User: My target is a putative toxin component of a toxin-antitoxin system, PIN family, from Pseudomonadota: MRVVLDTNVVVSGLMLPASRPGRILAAWEAGLFLLVTSDDLLAELADVLDQPKIRRRVRWSKDSIDDYVSTMRAFSHVVNARQYRRPIVRDINDDIVLATMVAGRADWLVTGDKDFLVLAEGYPILSPAAFWLRHGW

My starting binder is a nanobody: QVQLQESGGGLVQAGGSLRLSCAASGSISGILFTTWYRQAPGKQREWVATMQGSGRTAYASSVEGRFTLSRDNAKNTVYLQMNSLKPEDTAVYYCNLLRLGTQYWGQGTQVTVSS

Modelled complex:
């Protein structure tokens, strides 16, 4: 099963390990699904994890953030999403998440972002709670 | 409370072999996501190899074919078998366990490869 996790799902999972996002990250660490990502999404994740608010919650050094992102890249299906970008949503950063899902032929995109969730009739998009309910290992 | 203990480092001639061990103890059930990093003096820490909870492995291109990960689940231990060692492999090797939003680190074990 190929799954894209949006950046906020990963960040929320790291901040709150017992939450649905946290359990989804644990499922990835256990090898229960293949993470689909892009270098653009990995760069966004590194940038968000380095923000002061997030660093105070996750408590990782910059080196540990880079280590995490590099390891995630090594254990993911990394796609070139730039040629698949479509301005379906208002935020250009959100377009790269959808482009990554399409380019990687992901079975699911997991996101809490309401702008993506309204597209669920045309795209395989689930909230973290809905994804966990469907697959909850 | 998770504690990691690395062992197996030392001095070895080029072309030789070493086996590093990373033993996890404390409040843990199994080894889920284990990574070896290495750091030579004055250089950035380098990713070496990772084993996912499923047993899937990935290696840095500089070590692929020479280094092998294995695991003993009964002992909560991950091994890094290092063959055909080169002077460029000289570094402090660190074991990392990623679990539930937390990274756990060992103290490191020195590997020195002489020509």
């Amino acid at each position: 099963m190929r799954v894209v996790l949006d950046t906020n799902v990963v960040v929320s999972g790291l901040m709150l390990p017992a939450s649905r996002p946290g359990r989804i990250l644990a499922a990835w660490e256990a090898g229960l699904f293949l993470l689909v990502t892009s270098d653009d999404l990995l760069a966004e994740l590194a940038d968000v994890l380095d923000q002061p608010k997030i660093r105070r919650r996750v408590r990782w050094s910059k080196d540990s953030i880079d280590d995490y992102v590099s390891t995630m890249r090594a254990f993911s299906h990394v796609v070139n999403a730039r040629q698949y970008r479509r301005p379906i949503v208002r935020d250009i950063n959100d377009d790269i998440v959808l482009a990554t899902m399409v380019a990687g032929r992901a079975d699911w995109l997991v996101t809490g972002d309401k702008d993506f969730l309204v597209l669920a009739e045309g795209y395989p998009i689930l909230s973290p709670a809905a994804f966990w309910l469907r697959h909850g290992w | 409370q998770v504690q990691l203990q690395e062992s197996g480092g030392g001095l070895v001639q080029a072309g030789g072999s070493l086996r590093l061990s990373c033993a996890a103890s404390g409040s843990i059930s199994g080894i889920l996501f284990t990574t070896w990093y290495r750091q030579a003096p004055g250089k950035q820490r380098e990713w070496v190899a990772t084993m996912q909870g499923s047993g899937r492995t990935a290696y840095a291109s500089s070590v692929e074919g020479r280094f092998t990960l294995s695991r003993d689940n009964a002992k909560n231990t991950v091994y890094l078998q290092m063959n055909s060692l080169k002077p460029e492999d000289t570094a402090v090797y660190y074991c990392n366990l990623l679990r539930l939003g937390t990274q756990y680190w060992g103290q490191g074990t020195q590997v020195t490869v002489s020509s």

Where does it sit?

Expert: On a largely helical surface that includes the target's W28, E29, S64, D67, Y68, T71 and F75, with G31 and W60 in loops. Numbering is sequential along each chain, not an antibody scheme. All structures and binding effects here are computed, not observed. Each mutant is built on and compared with the incumbent, the best design so far.

User: Take T34I with Q103R. The binder's T34, in CDR1, has no steady contact, while Q103, in CDR3, rests on the target's W60 and hydrogen-bonds to the S64 backbone. Which way does predicted affinity shift?

Expert: Sharply downward. The mutant has no reliable placement on the target, and neither mutation can be blamed individually.

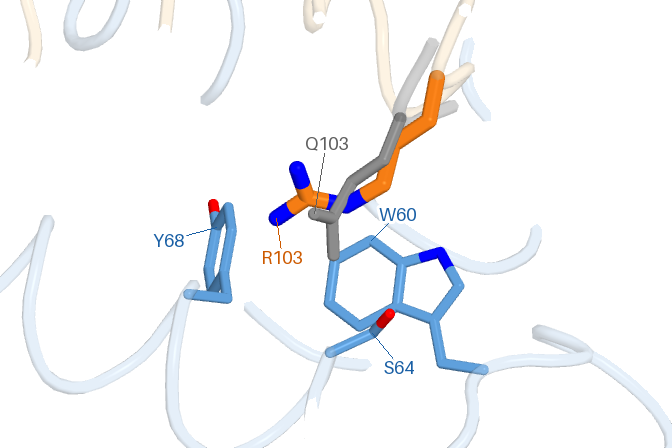
Q103R near the target's W60, S64 and Y68, with the old side chain gray, the new one orange and target residues blue. Here and below, any dashes link polar atoms that lie close in one sampled model; only those that persist from model to model count as bonds in the text.

User: T57, in CDR2, only grazes the target's F75. Is T57Y predicted to improve binding, or is it a liability?

Expert: It's a large predicted liability, leaving no dependable binding mode. So faint a contact doesn't explain that; perhaps threonine helps shape CDR2.

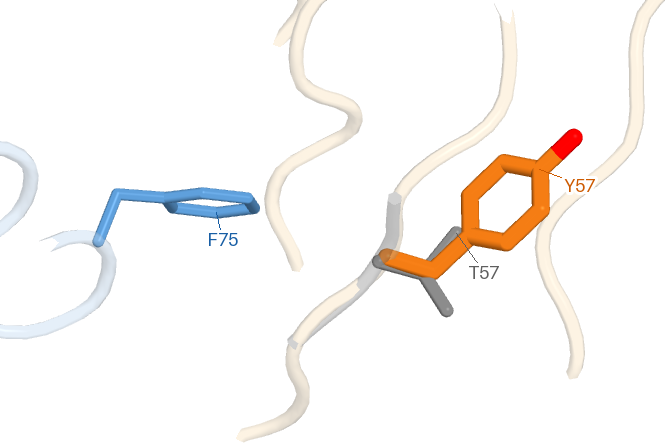
T57Y laid onto the incumbent's pose, with the target's F75.

User: F33, in CDR1, lies against the target's W28, E29 and T71. How would F33S, together with T57R at the edge of F75, change the modelled interaction?

Expert: It would weaken it greatly, and the docking becomes uncertain. Serine gives up a broad hydrophobic face, a plausible cause, but T57R could also contribute.

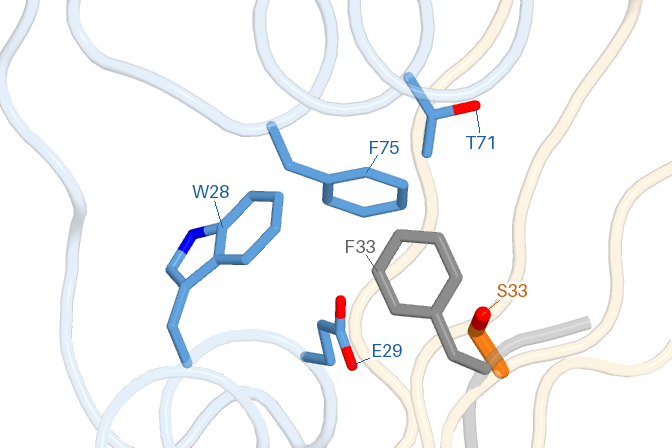
F33S with the target's W28, E29, T71 and F75.

User: Q52, in CDR2, hydrogen-bonds to the target's W28 backbone and touches G31 and F75. L98, in CDR3, meets E29, W60 and Y68. Would Q52I with L98K hurt binding in the prediction?

Expert: Yes, it's predicted to hurt badly, with no convincing complex. Isoleucine's side chain cannot hydrogen-bond, and lysine brings a charge among aromatic rings. Either could be responsible.

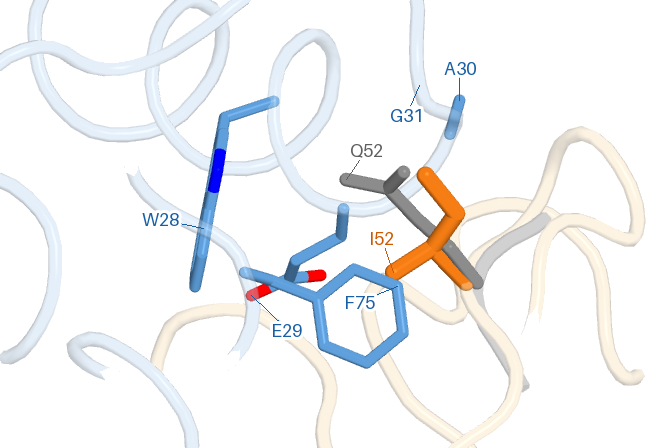
Q52I laid onto the incumbent's pose, with the target's W28, E29, A30, G31 and F75.

User: L100, in CDR3, brushes the target's P17, A26 and E29. After L100D, is the binder expected to attach better?

Expert: Yes, it's expected to attach better, and this mutant becomes the incumbent. D100 settles against P17, and the binder's L32 gains contact with A26 and E29. Meanwhile, its Y37 loses a hydrogen bond to T71, Q52 leaves G31 and L98 leaves E29. A polar residue may suit this peripheral spot better than a poorly buried leucine.

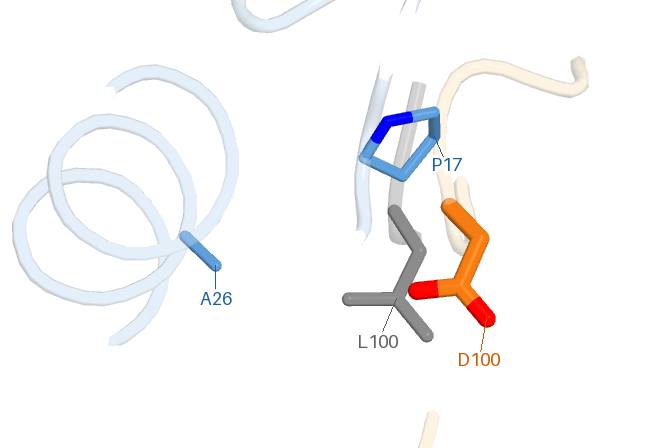
L100D with the target's P17 and A26.

User: On that background, Q52 bonds to the W28 backbone and touches F75, while Q103 touches W60. Predict how Q52N with Q103K shifts affinity.

Expert: Downward; affinity likely drops. N52 keeps F75 and K103 keeps W60, but the bond to W28 disappears. Asparagine may be too short, though this pair doesn't isolate its effect.

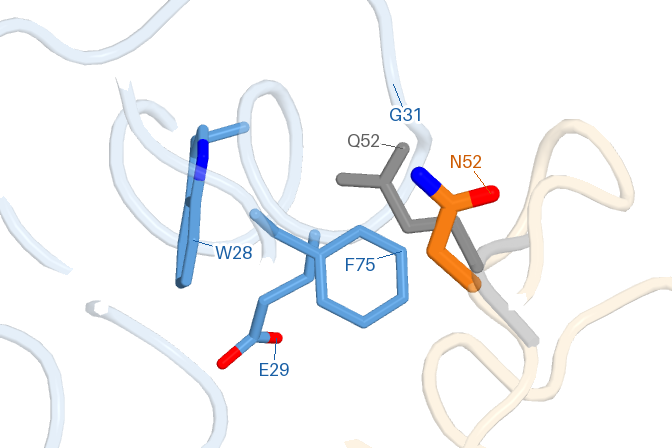
Q52N with the target's W28, E29, G31 and F75.

User: The binder's L32, in CDR1, sits against A26 and E29, and its L98 against Y68. Is L32F with L98F a predicted improvement or a liability?

Expert: A severe predicted liability, with no trustworthy docking. One or both rings may be too bulky for the space the leucines fill.

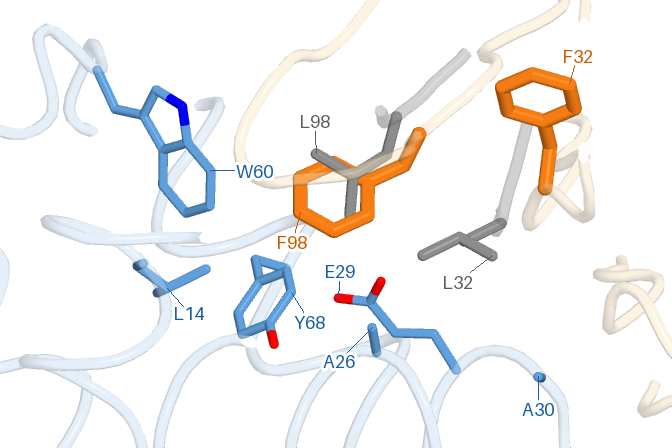
L98F and L32F with the target's L14, A26, E29, A30, W60 and Y68.

User: How would L98F paired with Q103F change the modelled interaction? The old residues touch the target's Y68 and W60, respectively.

Expert: It would weaken it. Both rings reach W60 and Y68, F103 also meets S64, and the binder's A58 gains the target's A74. However, the binder's G53 loses its backbone hydrogen bond with E29, L32 leaves A26 and T50 leaves T71. The added bulk seems to shift the binder at the expense of CDR1 and CDR2.

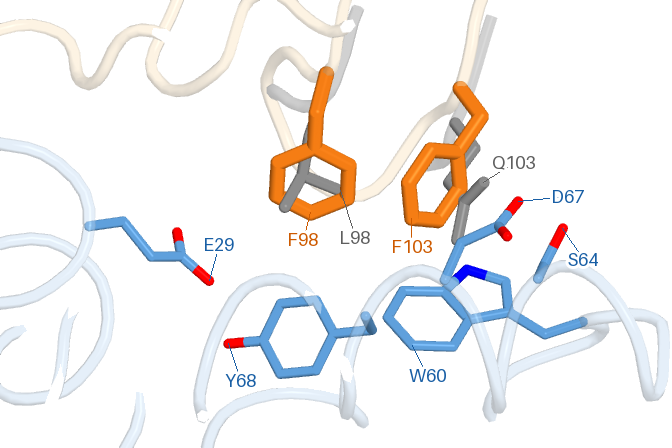
Q103F and L98F with the target's E29, W60, S64, D67 and Y68.

User: Would Q103F alone, replacing the glutamine against W60, hurt predicted binding?

Expert: Yes, it's predicted to hurt. F103 keeps W60 and adds S64, so the contacts don't explain the drop. The site may prefer an amide that can hydrogen-bond, as Q103 does in the starting design.

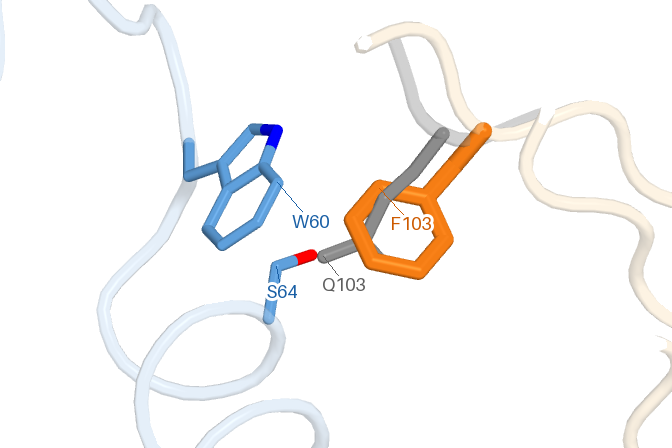
Q103F with the target's W60 and S64.

User: And after L32F alone, replacing the leucine against A26 and E29, is the binder expected to attach better?

Expert: No, it's expected to attach far less well, with no well-defined position on the target. This ring suffices for a large loss without L98F, perhaps by crowding the target's helix or distorting CDR1.

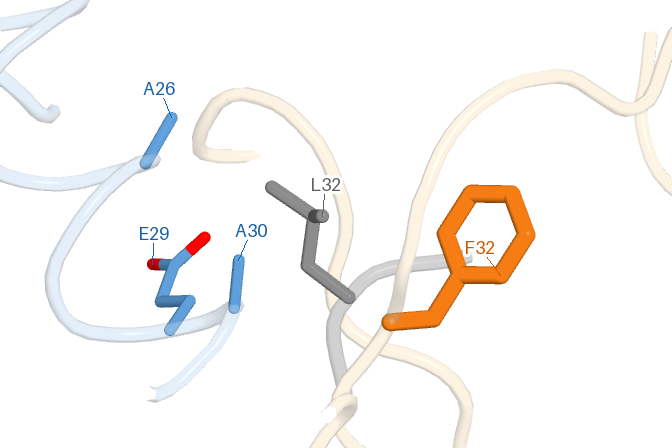
L32F with the target's A26, E29 and A30.

User: Now L32G with D100R. L32 contacts A26 and E29, and D100 contacts P17. Which way does predicted affinity move?

Expert: Upward; affinity likely rises, making this the incumbent. G32 only skims E29, while R100 hydrogen-bonds to E29 through its own backbone. Q52 regains G31, although the binder's W47 leaves A74 and T50 leaves T71. Glycine may make room, and arginine may suit the acidic E29, but no salt bridge appears and the credit can't be divided.

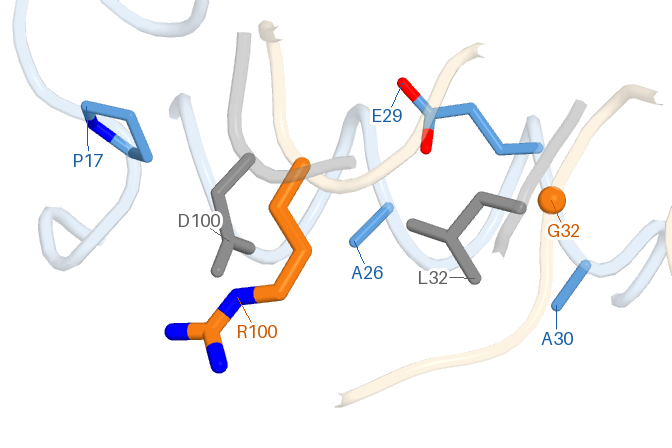
D100R and L32G with the target's P17, A26, E29 and A30.

User: F33 now touches the target's W28, E29, T71 and F75. Does F33V improve predicted binding, or is it a liability?

Expert: It's a major predicted liability. V33 retains only E29. Valine is hydrophobic but apparently too small to span this patch, which also fits the result for the mutant containing F33S.

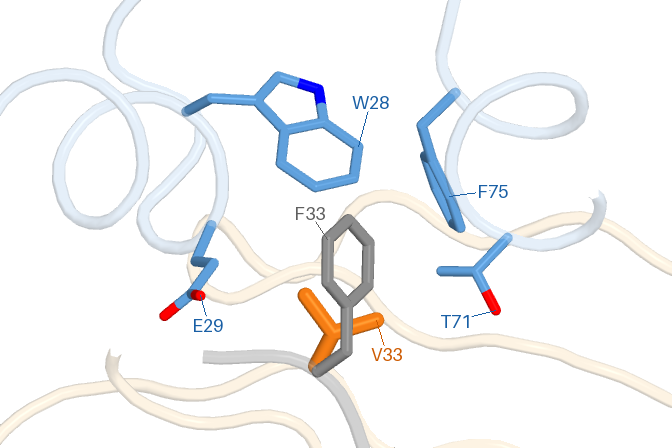
F33V with the target's W28, E29, T71 and F75.

User: How would Q52N by itself change the modelled interaction? Q52 currently bonds to the W28 backbone and contacts G31 and F75.

Expert: It would weaken it. N52 holds only F75, and the binder's R100 also loses its backbone bond to E29. The amide is unchanged but sits one carbon closer to the main chain, so reach probably matters.

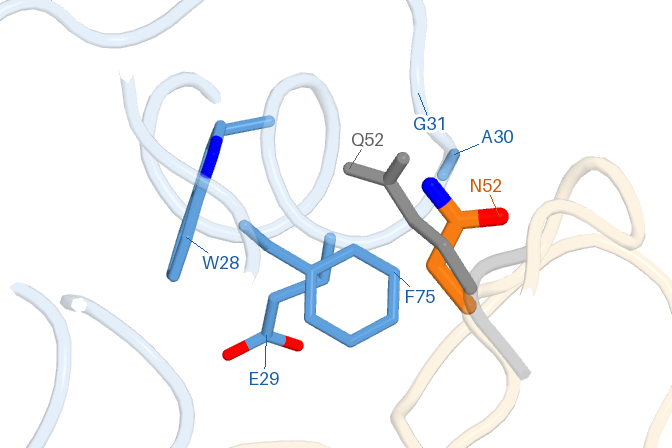
Q52N with the target's W28, E29, A30, G31 and F75.

User: T34 still has no steady partner, and L98 nestles against W60 and Y68. Would T34L with L98F hurt binding in the prediction?

Expert: Yes, it's predicted to hurt. L34 finds no steady partner either, and F98 meets the same residues as leucine. The contacts leave the loss unexplained.

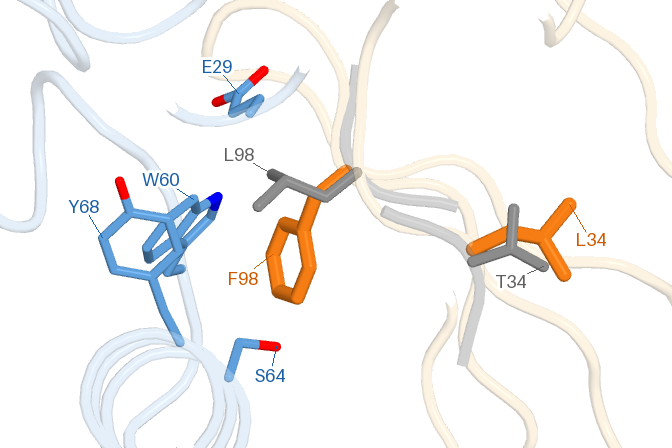
L98F and T34L with the target's E29, W60, S64 and Y68.

User: After L98F alone, at that spot beside W60 and Y68, is the binder expected to attach better?

Expert: No, it's expected to attach less well. F98 keeps both and adds the target's L14 and E29, but the binder's Q103 loses W60. The ring may displace its neighbor, so wider contact need not mean a better fit.

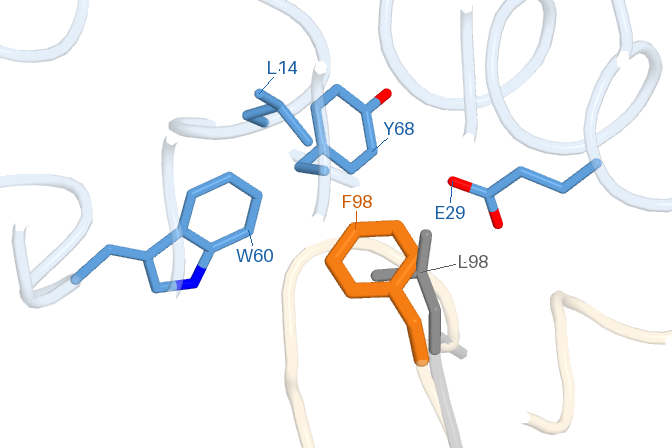
L98F with the target's L14, E29, W60 and Y68.

User: G32 makes only glancing contact with the target's E29. Predict the direction in which G32F shifts affinity.

Expert: Steeply downward, by the prediction. F32 finds no steady contact, and Q52 loses G31. As with L32F, the ring seems to be poorly accommodated in CDR1.

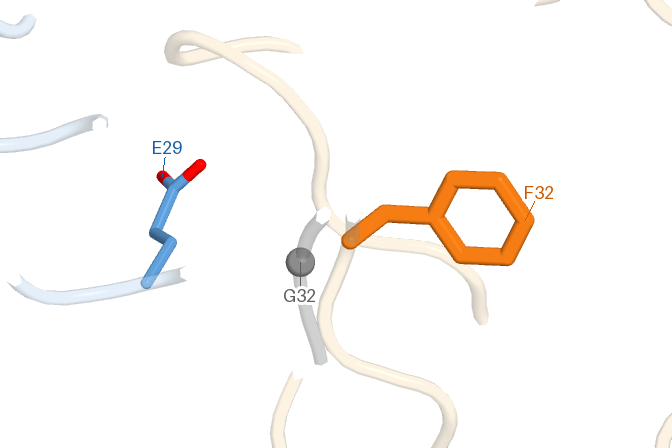
G32F with the target's E29.

User: Which design comes out best overall?

Expert: The one carrying L32G and L100R, the latter reached through L100D. It is predicted to bind far better than the start, with moderate confidence in the modelled interface.

Its sequence is: QVQLQESGGGLVQAGGSLRLSCAASGSISGIGFTTWYRQAPGKQREWVATMQGSGRTAYASSVEGRFTLSRDNAKNTVYLQMNSLKPEDTAVYYCNLLRRGTQYWGQGTQVTVSS

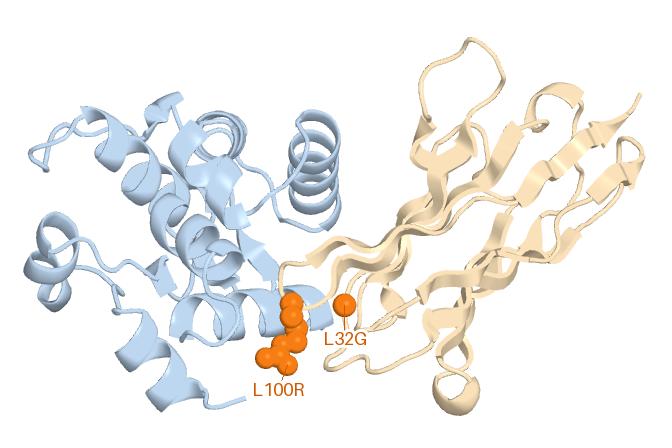
The whole final complex, with the target pale blue, the binder pale orange and side chains that differ from the start as orange spheres.

User: What does this target want from a binder?

Expert: The predictions favor a large aromatic at binder position 33, covering the target's W28, E29, T71 and F75, and a glutamine at 52, long enough to reach the W28 backbone. Beside W60, they favor leucine at 98, which also meets Y68, and glutamine at 103, which bonds to the S64 backbone. Glycine at 32 and arginine at 100 are favored as a pair near E29.

Other binder contacts persist, though no mutant tests them directly. G53 and S54 make backbone hydrogen bonds with the target's E29 and A30, while T50, R56 and A58 surround its F75. In the framework, Y37 rests against the target's D67 and R45 forms a salt bridge with it.

The predictions disfavor shrinking F33, shortening Q52, putting tyrosine at 57, and putting phenylalanine at 32, 98 or 103, even where the ring touches more of the target.